The target is a bacterial protein containing a transglycosylase SLT domain. Its site is a mostly helical surface that mixes aromatic and other nonpolar side chains with polar and charged ones.

Target sequence: MFDRIRVHPELALSEGNSIAFAVRKTSPELNAALDEFLAKRRTGTLHGNMLINRYYRNLRFVTNATAEAERARFSELTELFRDNADEYGLDWLMIMAQGFQESRLDHSVISPAGAVGVMQLLPTTAADMGVDDVTVLEDNVLAGVRYVRYLMDNFFDEPALEPSERLLFALAAYNAGPGRVRQMRQAAAERGLDRNLWFNNVERIAAERIGRETVQYVANIYKYYVAYRLIVEQNLASEAAPE

The binder is a nanobody, starting as: EVQLVESGGGLVQPGGSLRLSCAASGFPNFRAGSIHWVRRAPGKGEELVARILPYFGNTYYADSVKGRFTISADISKNTAYLQMNSLRVEDTAVYYCARVDYDPDAPLLQDSSIHWGQGTLVTVSS

Computed backbone of the complex, before any changes:
Amino acid sequence: MFDRIRVHPELALSEGNSIAFAVRKTSPELNAALDEFLAKRRTGTLHGNMLINRYYRNLRFVTNATAEAERARFSELTELFRDNADEYGLDWLMIMAQGFQESRLDHSVISPAGAVGVMQLLPTTAADMGVDDVTVLEDNVLAGVRYVRYLMDNFFDEPALEPSERLLFALAAYNAGPGRVRQMRQAAAERGLDRNLWFNNVERIAAERIGRETVQYVANIYKYYVAYRLIVEQNLASEAAPE
Amino acid sequence: EVQLVESGGGLVQPGGSLRLSCAASGFPNFRAGSIHWVRRAPGKGEELVARILPYFGNTYYADSVKGRFTISADISKNTAYLQMNSLRVEDTAVYYCARVDYDPDAPLLQDSSIHWGQGTLVTVSS
């Protein structure tokens, strides 16, 4: 049950994105966790720094007054995503953010096209990923994780692609298909954009050729990832503070 | 340009064994497409016997062959295998290797490319 996600008390600002935003000026512990998070990310690529600046400055933060009541359910989902993502060398918070974008972590969701559950997988795709019953939550997450890893390894395994970009392209391909993403990377190069960067590069071609759905899909996942990252780091800082 | 070549069929007595091979050539990424063994017995339609996705190594078997047949792949040789043990008369069929490539834009239907081999005959008789 995903009560923490759906009934988050910050609903006054939330239009269904209850965990995505917080106002932070009065929370020294969260500010310290955020500063540490940014310091660790600032040693990344130039594009990585631009990405953090693009989305962090525009994030809204909303104080969660009822987080304790939902902590057990969050811990259950955390364990599931962490165990599956770690097995395949993927950042489990990014995969959990993907699950939120796909279904708001609601395993009962079935799309009009027949995509099932938390990770919104077609049963045939799940079967190819070695999952027999996509309606079982644990198997649904496993199949989604395997599909992301499959996309990274078989469509975006190029020396020129940084690991973070490989994941972004795999997320775009999860939504739009790897064939379309490869075509858009080629079109980006023909226009003098960087075919090895999603944000502000291949993303522009995607907006033109297939519309804003895939662009919004990737951008939203990254936004939710940053929000989840901050929540996790705040919880770790709170646990360390009693010392 | 792409090609699948089956080999290893033949005549065998009940209880015997055969190993079928499916050699793939011309595919840009062998491990990323699933390999299927499909059989067609006289007077019957096609039956999916076994499937493997070489990238993950995950497999599927029809109930009629579970425990007796084993599918495997050697990525370095671009080859899939079907080890058939404890053969029965009802296993008599032409066995085809097929490779399925996916494009998840429309994952269920027309976007799969299927490439077929010519088949190899397996006859199980006393």

Residues are numbered sequentially along each chain, not by an antibody scheme. All structures and outcomes here are computed, and none is measured in an assay. Each variant is compared with the running best, initially the starting design.

What does Y55I do in the binder's CDR2, where tyrosine rests against target Y150 and D153 and hydrogen-bonds to the latter? Predicted binding is much weaker. The variant cannot be placed reliably, but losing both ring and hydroxyl is a likely cause.

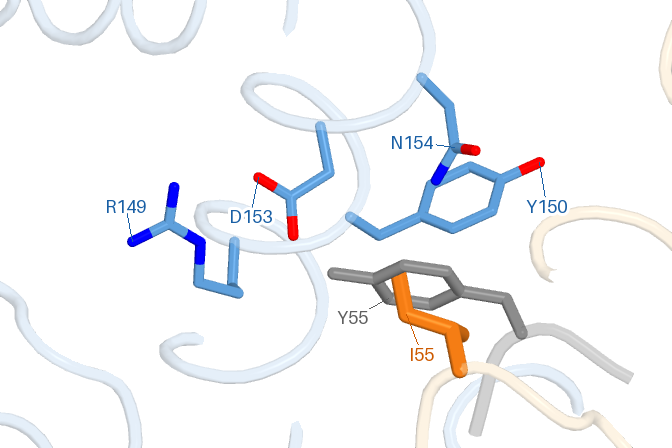
Y55I near target R149, Y150, D153 and N154, with the old side chain gray, the new one orange and target residues blue. In every panel, a dashed line is a polar contact in that particular model; the text goes by what most predictions agree on, which may be fewer bonds.

Binder F56 lies against target Y88, M129, R146 and Y150, so how does F56H fare? It ranks far lower, and its contacts are uncertain. Histidine is smaller and more polar, which probably suits this largely nonpolar patch poorly.

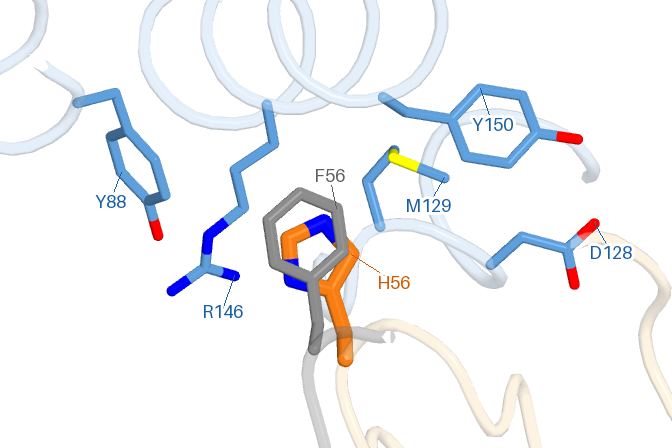
F56H among target Y88, D128, M129, R146 and Y150.

In CDR1, binder A32 touches target Y150 and N154, and its backbone hydrogen-bonds to Y150. What follows from A32S? The change is predicted to impair binding. No dependable structure emerges, though the added hydroxyl may be costly to bury.

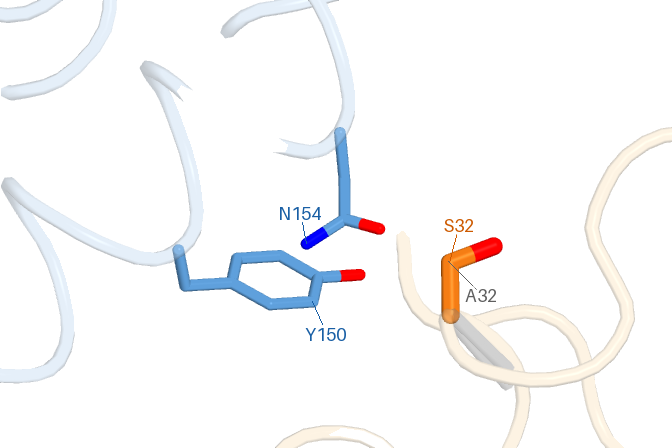
A32S beside target Y150 and N154.

What about A32L, which puts a larger, nonpolar side chain at the same contact? The calculation strongly disfavors it and leaves the binder's placement unresolved. Leucine plausibly needs more room than target Y150 and N154 allow.

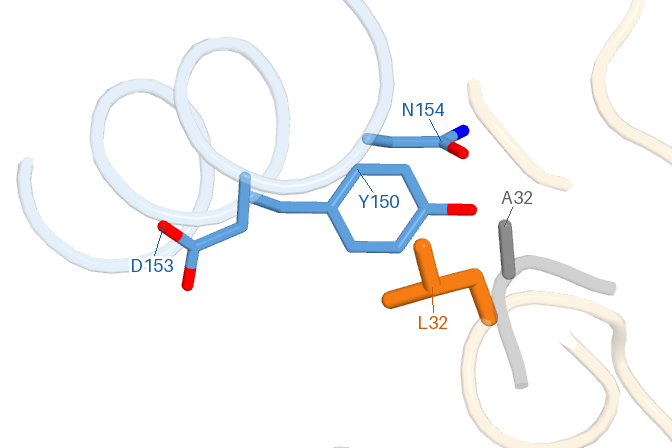
A32L with target Y150, D153 and N154.

Binder R31 hydrogen-bonds to target N154 and the backbone of D153. How does R31S compare? Predicted binding is far weaker, with no trustworthy geometry. Serine can form hydrogen bonds, but is probably too short to reach these partners.

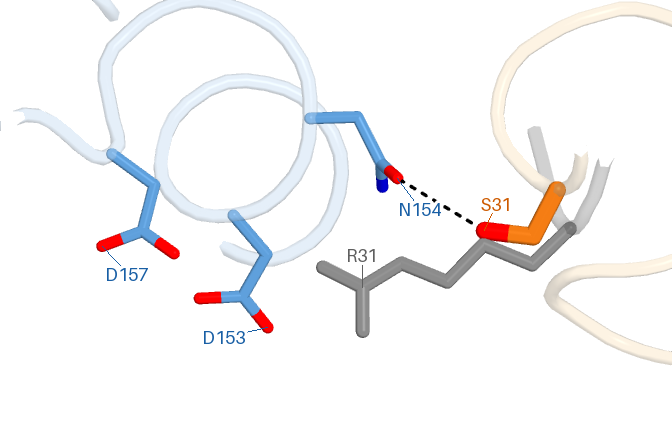
R31S near target D153, N154 and D157.

How does A32V rank, with a branched side chain replacing the methyl against target Y150 and N154? Far lower, and its contacts cannot be assigned. Serine, leucine and valine all exceed alanine in size, and the bulkier two cost most, suggesting a tight space.

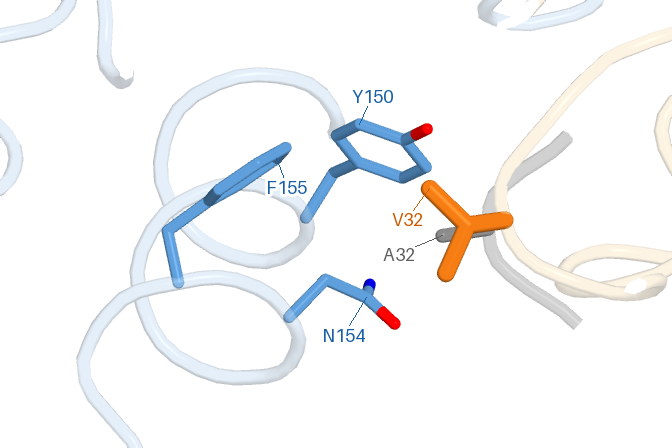
A32V beside target Y150, N154 and F155.

Binder R51, in CDR2, only grazes target A127 and D128. Does R51F matter? It is disfavored by the calculation. Without a reliable complex the reason is tentative, but a positive charge near acidic D128 may help even without close contact.

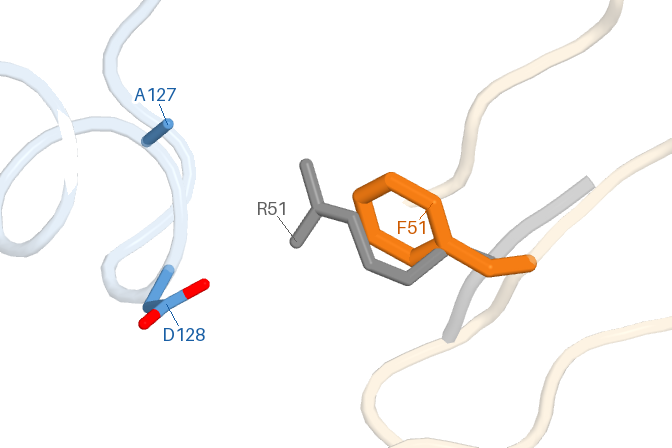
R51F with target A127 and D128.

What happens with Y55L, another replacement for the tyrosine against target Y150 and D153? It is predicted to impair binding severely, and the new arrangement is uncertain. Leucine and isoleucine fare alike, so nonpolar bulk seems no substitute for a flat ring bearing a hydroxyl.

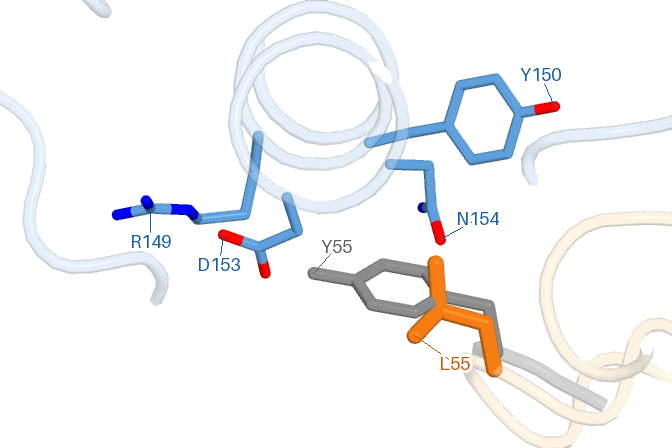
Y55L, laid onto the earlier design's pose, near target R149, Y150, D153 and N154.

Where does R31V rank, exchanging the arginine bonded to target D153 and N154 for valine? Much lower, again without a clear placement. Taken with the serine variant, this suggests a need for a long hydrogen-bond donor, perhaps also for its charge.

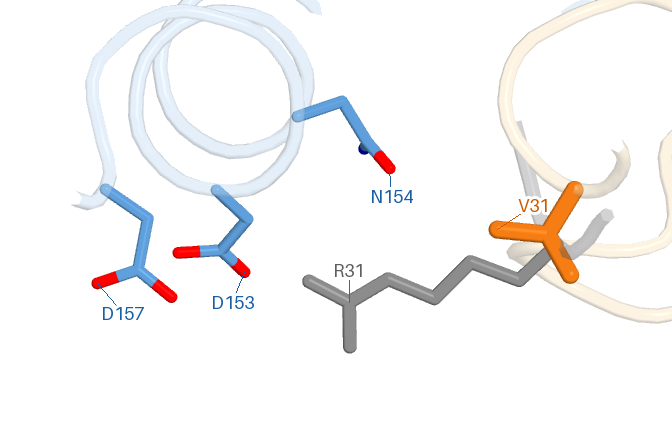
R31V near target D153, N154 and D157.

In CDR3, binder P104 brushes target P178. What is the effect of P104D? Predicted binding is stronger, and this variant becomes the running best. The aspartate makes only glancing contact with target R180, while binder N29 gains a hydrogen bond to the backbone of target N154. Attraction to the arginine or a freer loop backbone could contribute, though no salt bridge appears.

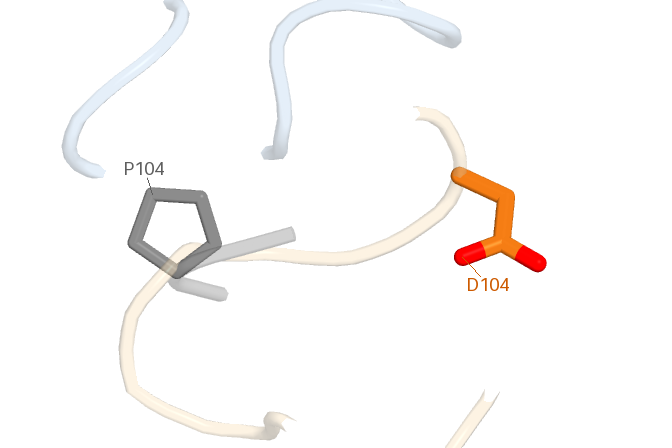
P104D, with the old binder laid onto the new pose and no target residue close enough to draw.

Binder D111 has no consistent contact with the target, so what does D111Y do? It ranks higher and joins P104D in the running best. The tyrosine just reaches target D128. Elsewhere, binder F56, D104 and P107 gain packing against target Y88, F155 and N175 respectively, while N29 loses its new bond and binder Y102 leaves target Y150. Removing a negative charge near D128 may help, but the slight direct contact does not settle the cause.

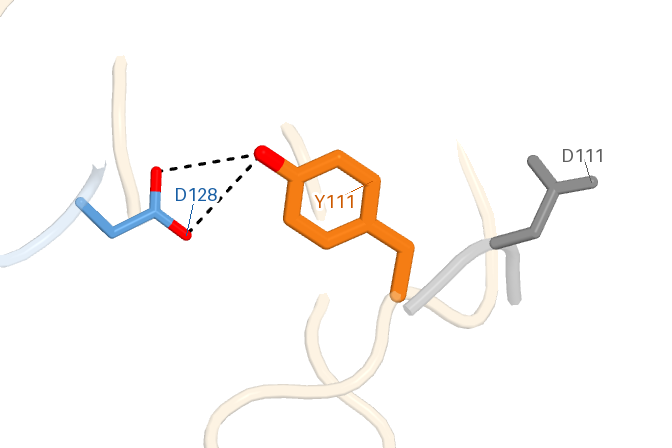
D111Y near target D128, with the old binder laid onto the new pose.

Binder L109 nestles against target T125, Y147 and Y150. How does L109F fare? The calculation strongly disfavors it. Phenylalanine still touches T125 and Y147, and its backbone hydrogen-bonds to T125, but Y150 is lost. Other contacts shift: binder R51 gains a salt bridge with target D128, and binder D104 trades target F155 for G179 and R180, while binder F56 and P107 leave target Y88 and A176. The larger, rigid ring probably forces the loop to sit differently.

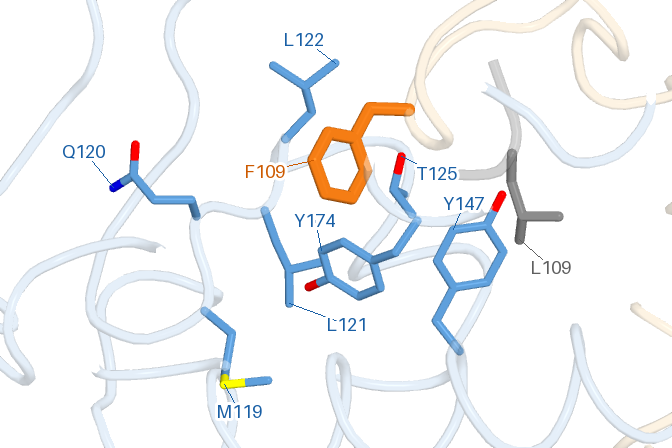
L109F near target residues including L122, T125 and Y147, with the old binder laid onto the new pose.

What comes of S34W in CDR1, where the binder's serine makes no lasting target contact? It is predicted to improve binding, making S34W+P104D+D111Y the running best. Tryptophan lies against target D128, which also forms a salt bridge with binder R51. Binder N29 and Y60 gain hydrogen bonds to the target backbone at N154 and A127, although binder F56, N58 and Y102 lose some packing. The large ring likely fills space beside D128 and steadies the surrounding polar contacts.

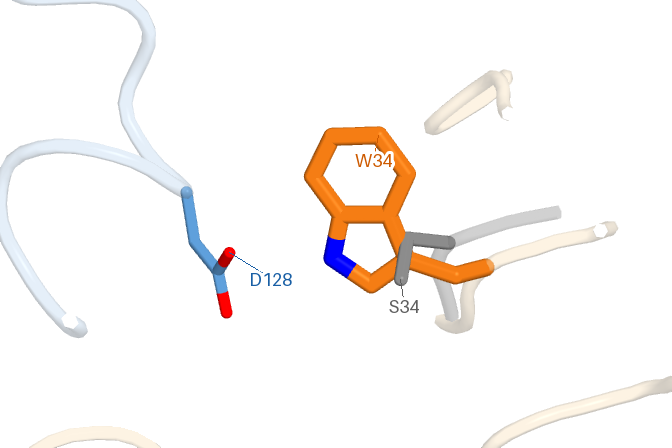
S34W beside target D128.

Binder L108 sits against target L122, T125 and Y147, with its backbone hydrogen-bonded to T125 and Y147. What does L108F do? Predicted binding is much weaker. Phenylalanine retains only the L122 contact, and neighboring binder D105 and P107 lose packing too. The ring apparently cannot sit where leucine does, and so pulls the backbone from its partners.

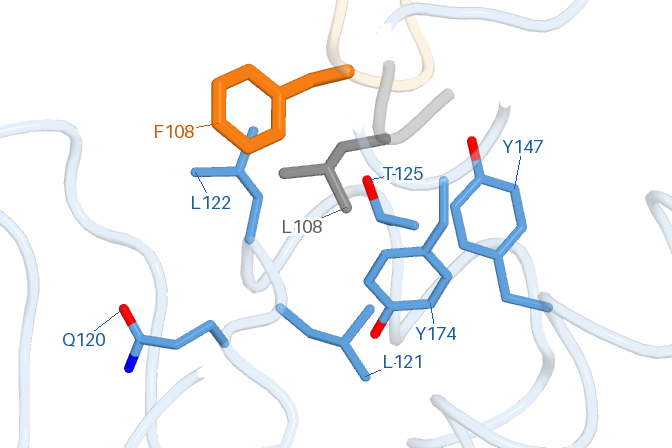
L108F among target Q120, L121, L122, T125, Y147 and Y174.

How does Y102L compare, given that this binder tyrosine hydrogen-bonds to target D128? It ranks lower. Leucine instead touches target F155, binder D104 shifts its packing from F155 to G179, and binder P107 leaves target G177. The new nonpolar contact seems not to repay the lost hydrogen bond.

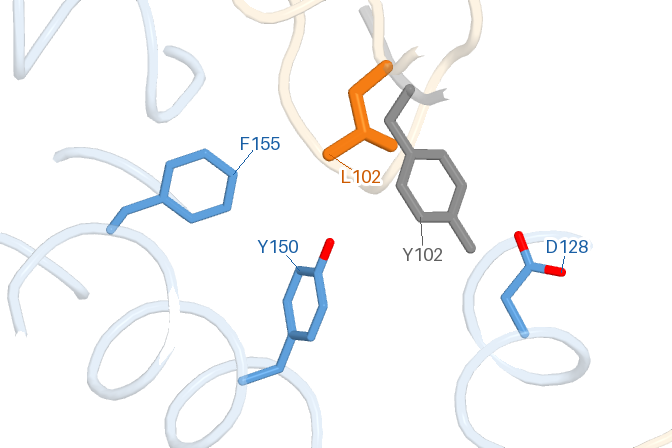
Y102L with target D128, Y150 and F155.

In the running best, binder L109 contacts target T125, M129, Y147 and Y150. What is the result of L109G? It is predicted to impair binding greatly. Glycine merely skims target T124 and T125, and binder D104, P107 and L108 also lose packing. An unfilled space and a looser loop are likely causes. Since phenylalanine is also disfavored, this position appears to need leucine's size and shape.

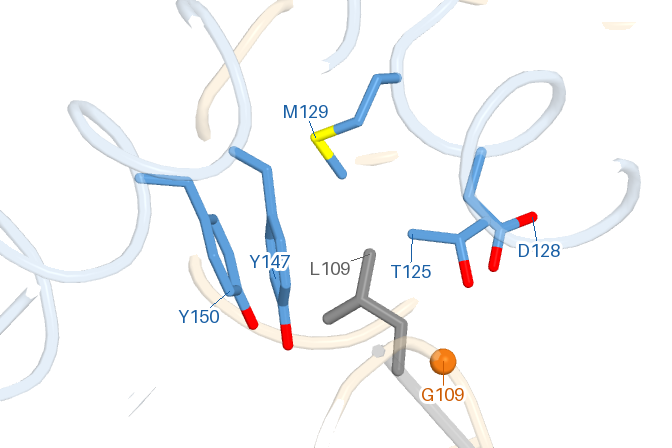
L109G near target T125, D128, M129, Y147 and Y150.

The best design overall is S34W+P104D+D111Y, which ranks far higher than the start and has a confidently predicted interface.

Its sequence: EVQLVESGGGLVQPGGSLRLSCAASGFPNFRAGWIHWVRRAPGKGEELVARILPYFGNTYYADSVKGRFTISADISKNTAYLQMNSLRVEDTAVYYCARVDYDDDAPLLQYSSIHWGQGTLVTVSS

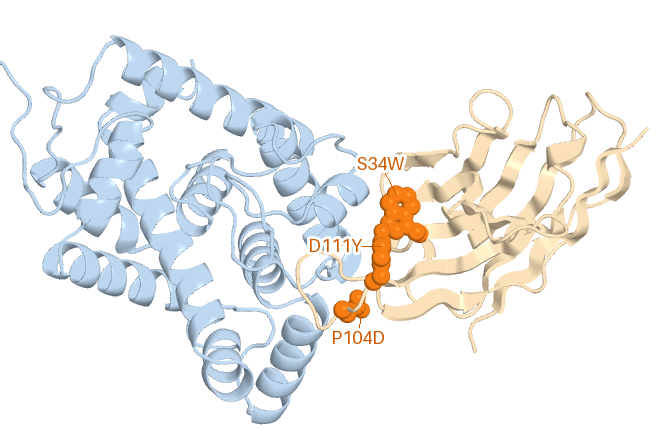
The whole final complex, with the target pale blue, the binder pale orange and the side chains of S34W+P104D+D111Y as orange spheres.

The predictions favor a binder that fits closely around target Y150, D153 and N154. That means a long hydrogen-bond donor such as arginine at binder position 31, a very small side chain at 32, tyrosine at 55 and a nonpolar ring at 56. In CDR3, they favor leucines at 108 and 109 against target T125 and Y147, with the backbone of 108 close enough to hydrogen-bond.

Around target D128, the preferred partners are aromatic or positively charged. In the final model binder W34 covers it, R51 pairs with its charge, and Y102 and Y111 hydrogen-bond to it. At binder position 104, near target F155, G179 and R180, aspartate is favored over proline.

The calculations argue against enlarging binder A32, shortening R31, replacing R51 with a nonpolar ring, making F56 more polar, or trading Y55 or Y102 for aliphatic side chains. They also disfavor phenylalanine in place of L108 or L109, and stripping away the side chain of L109.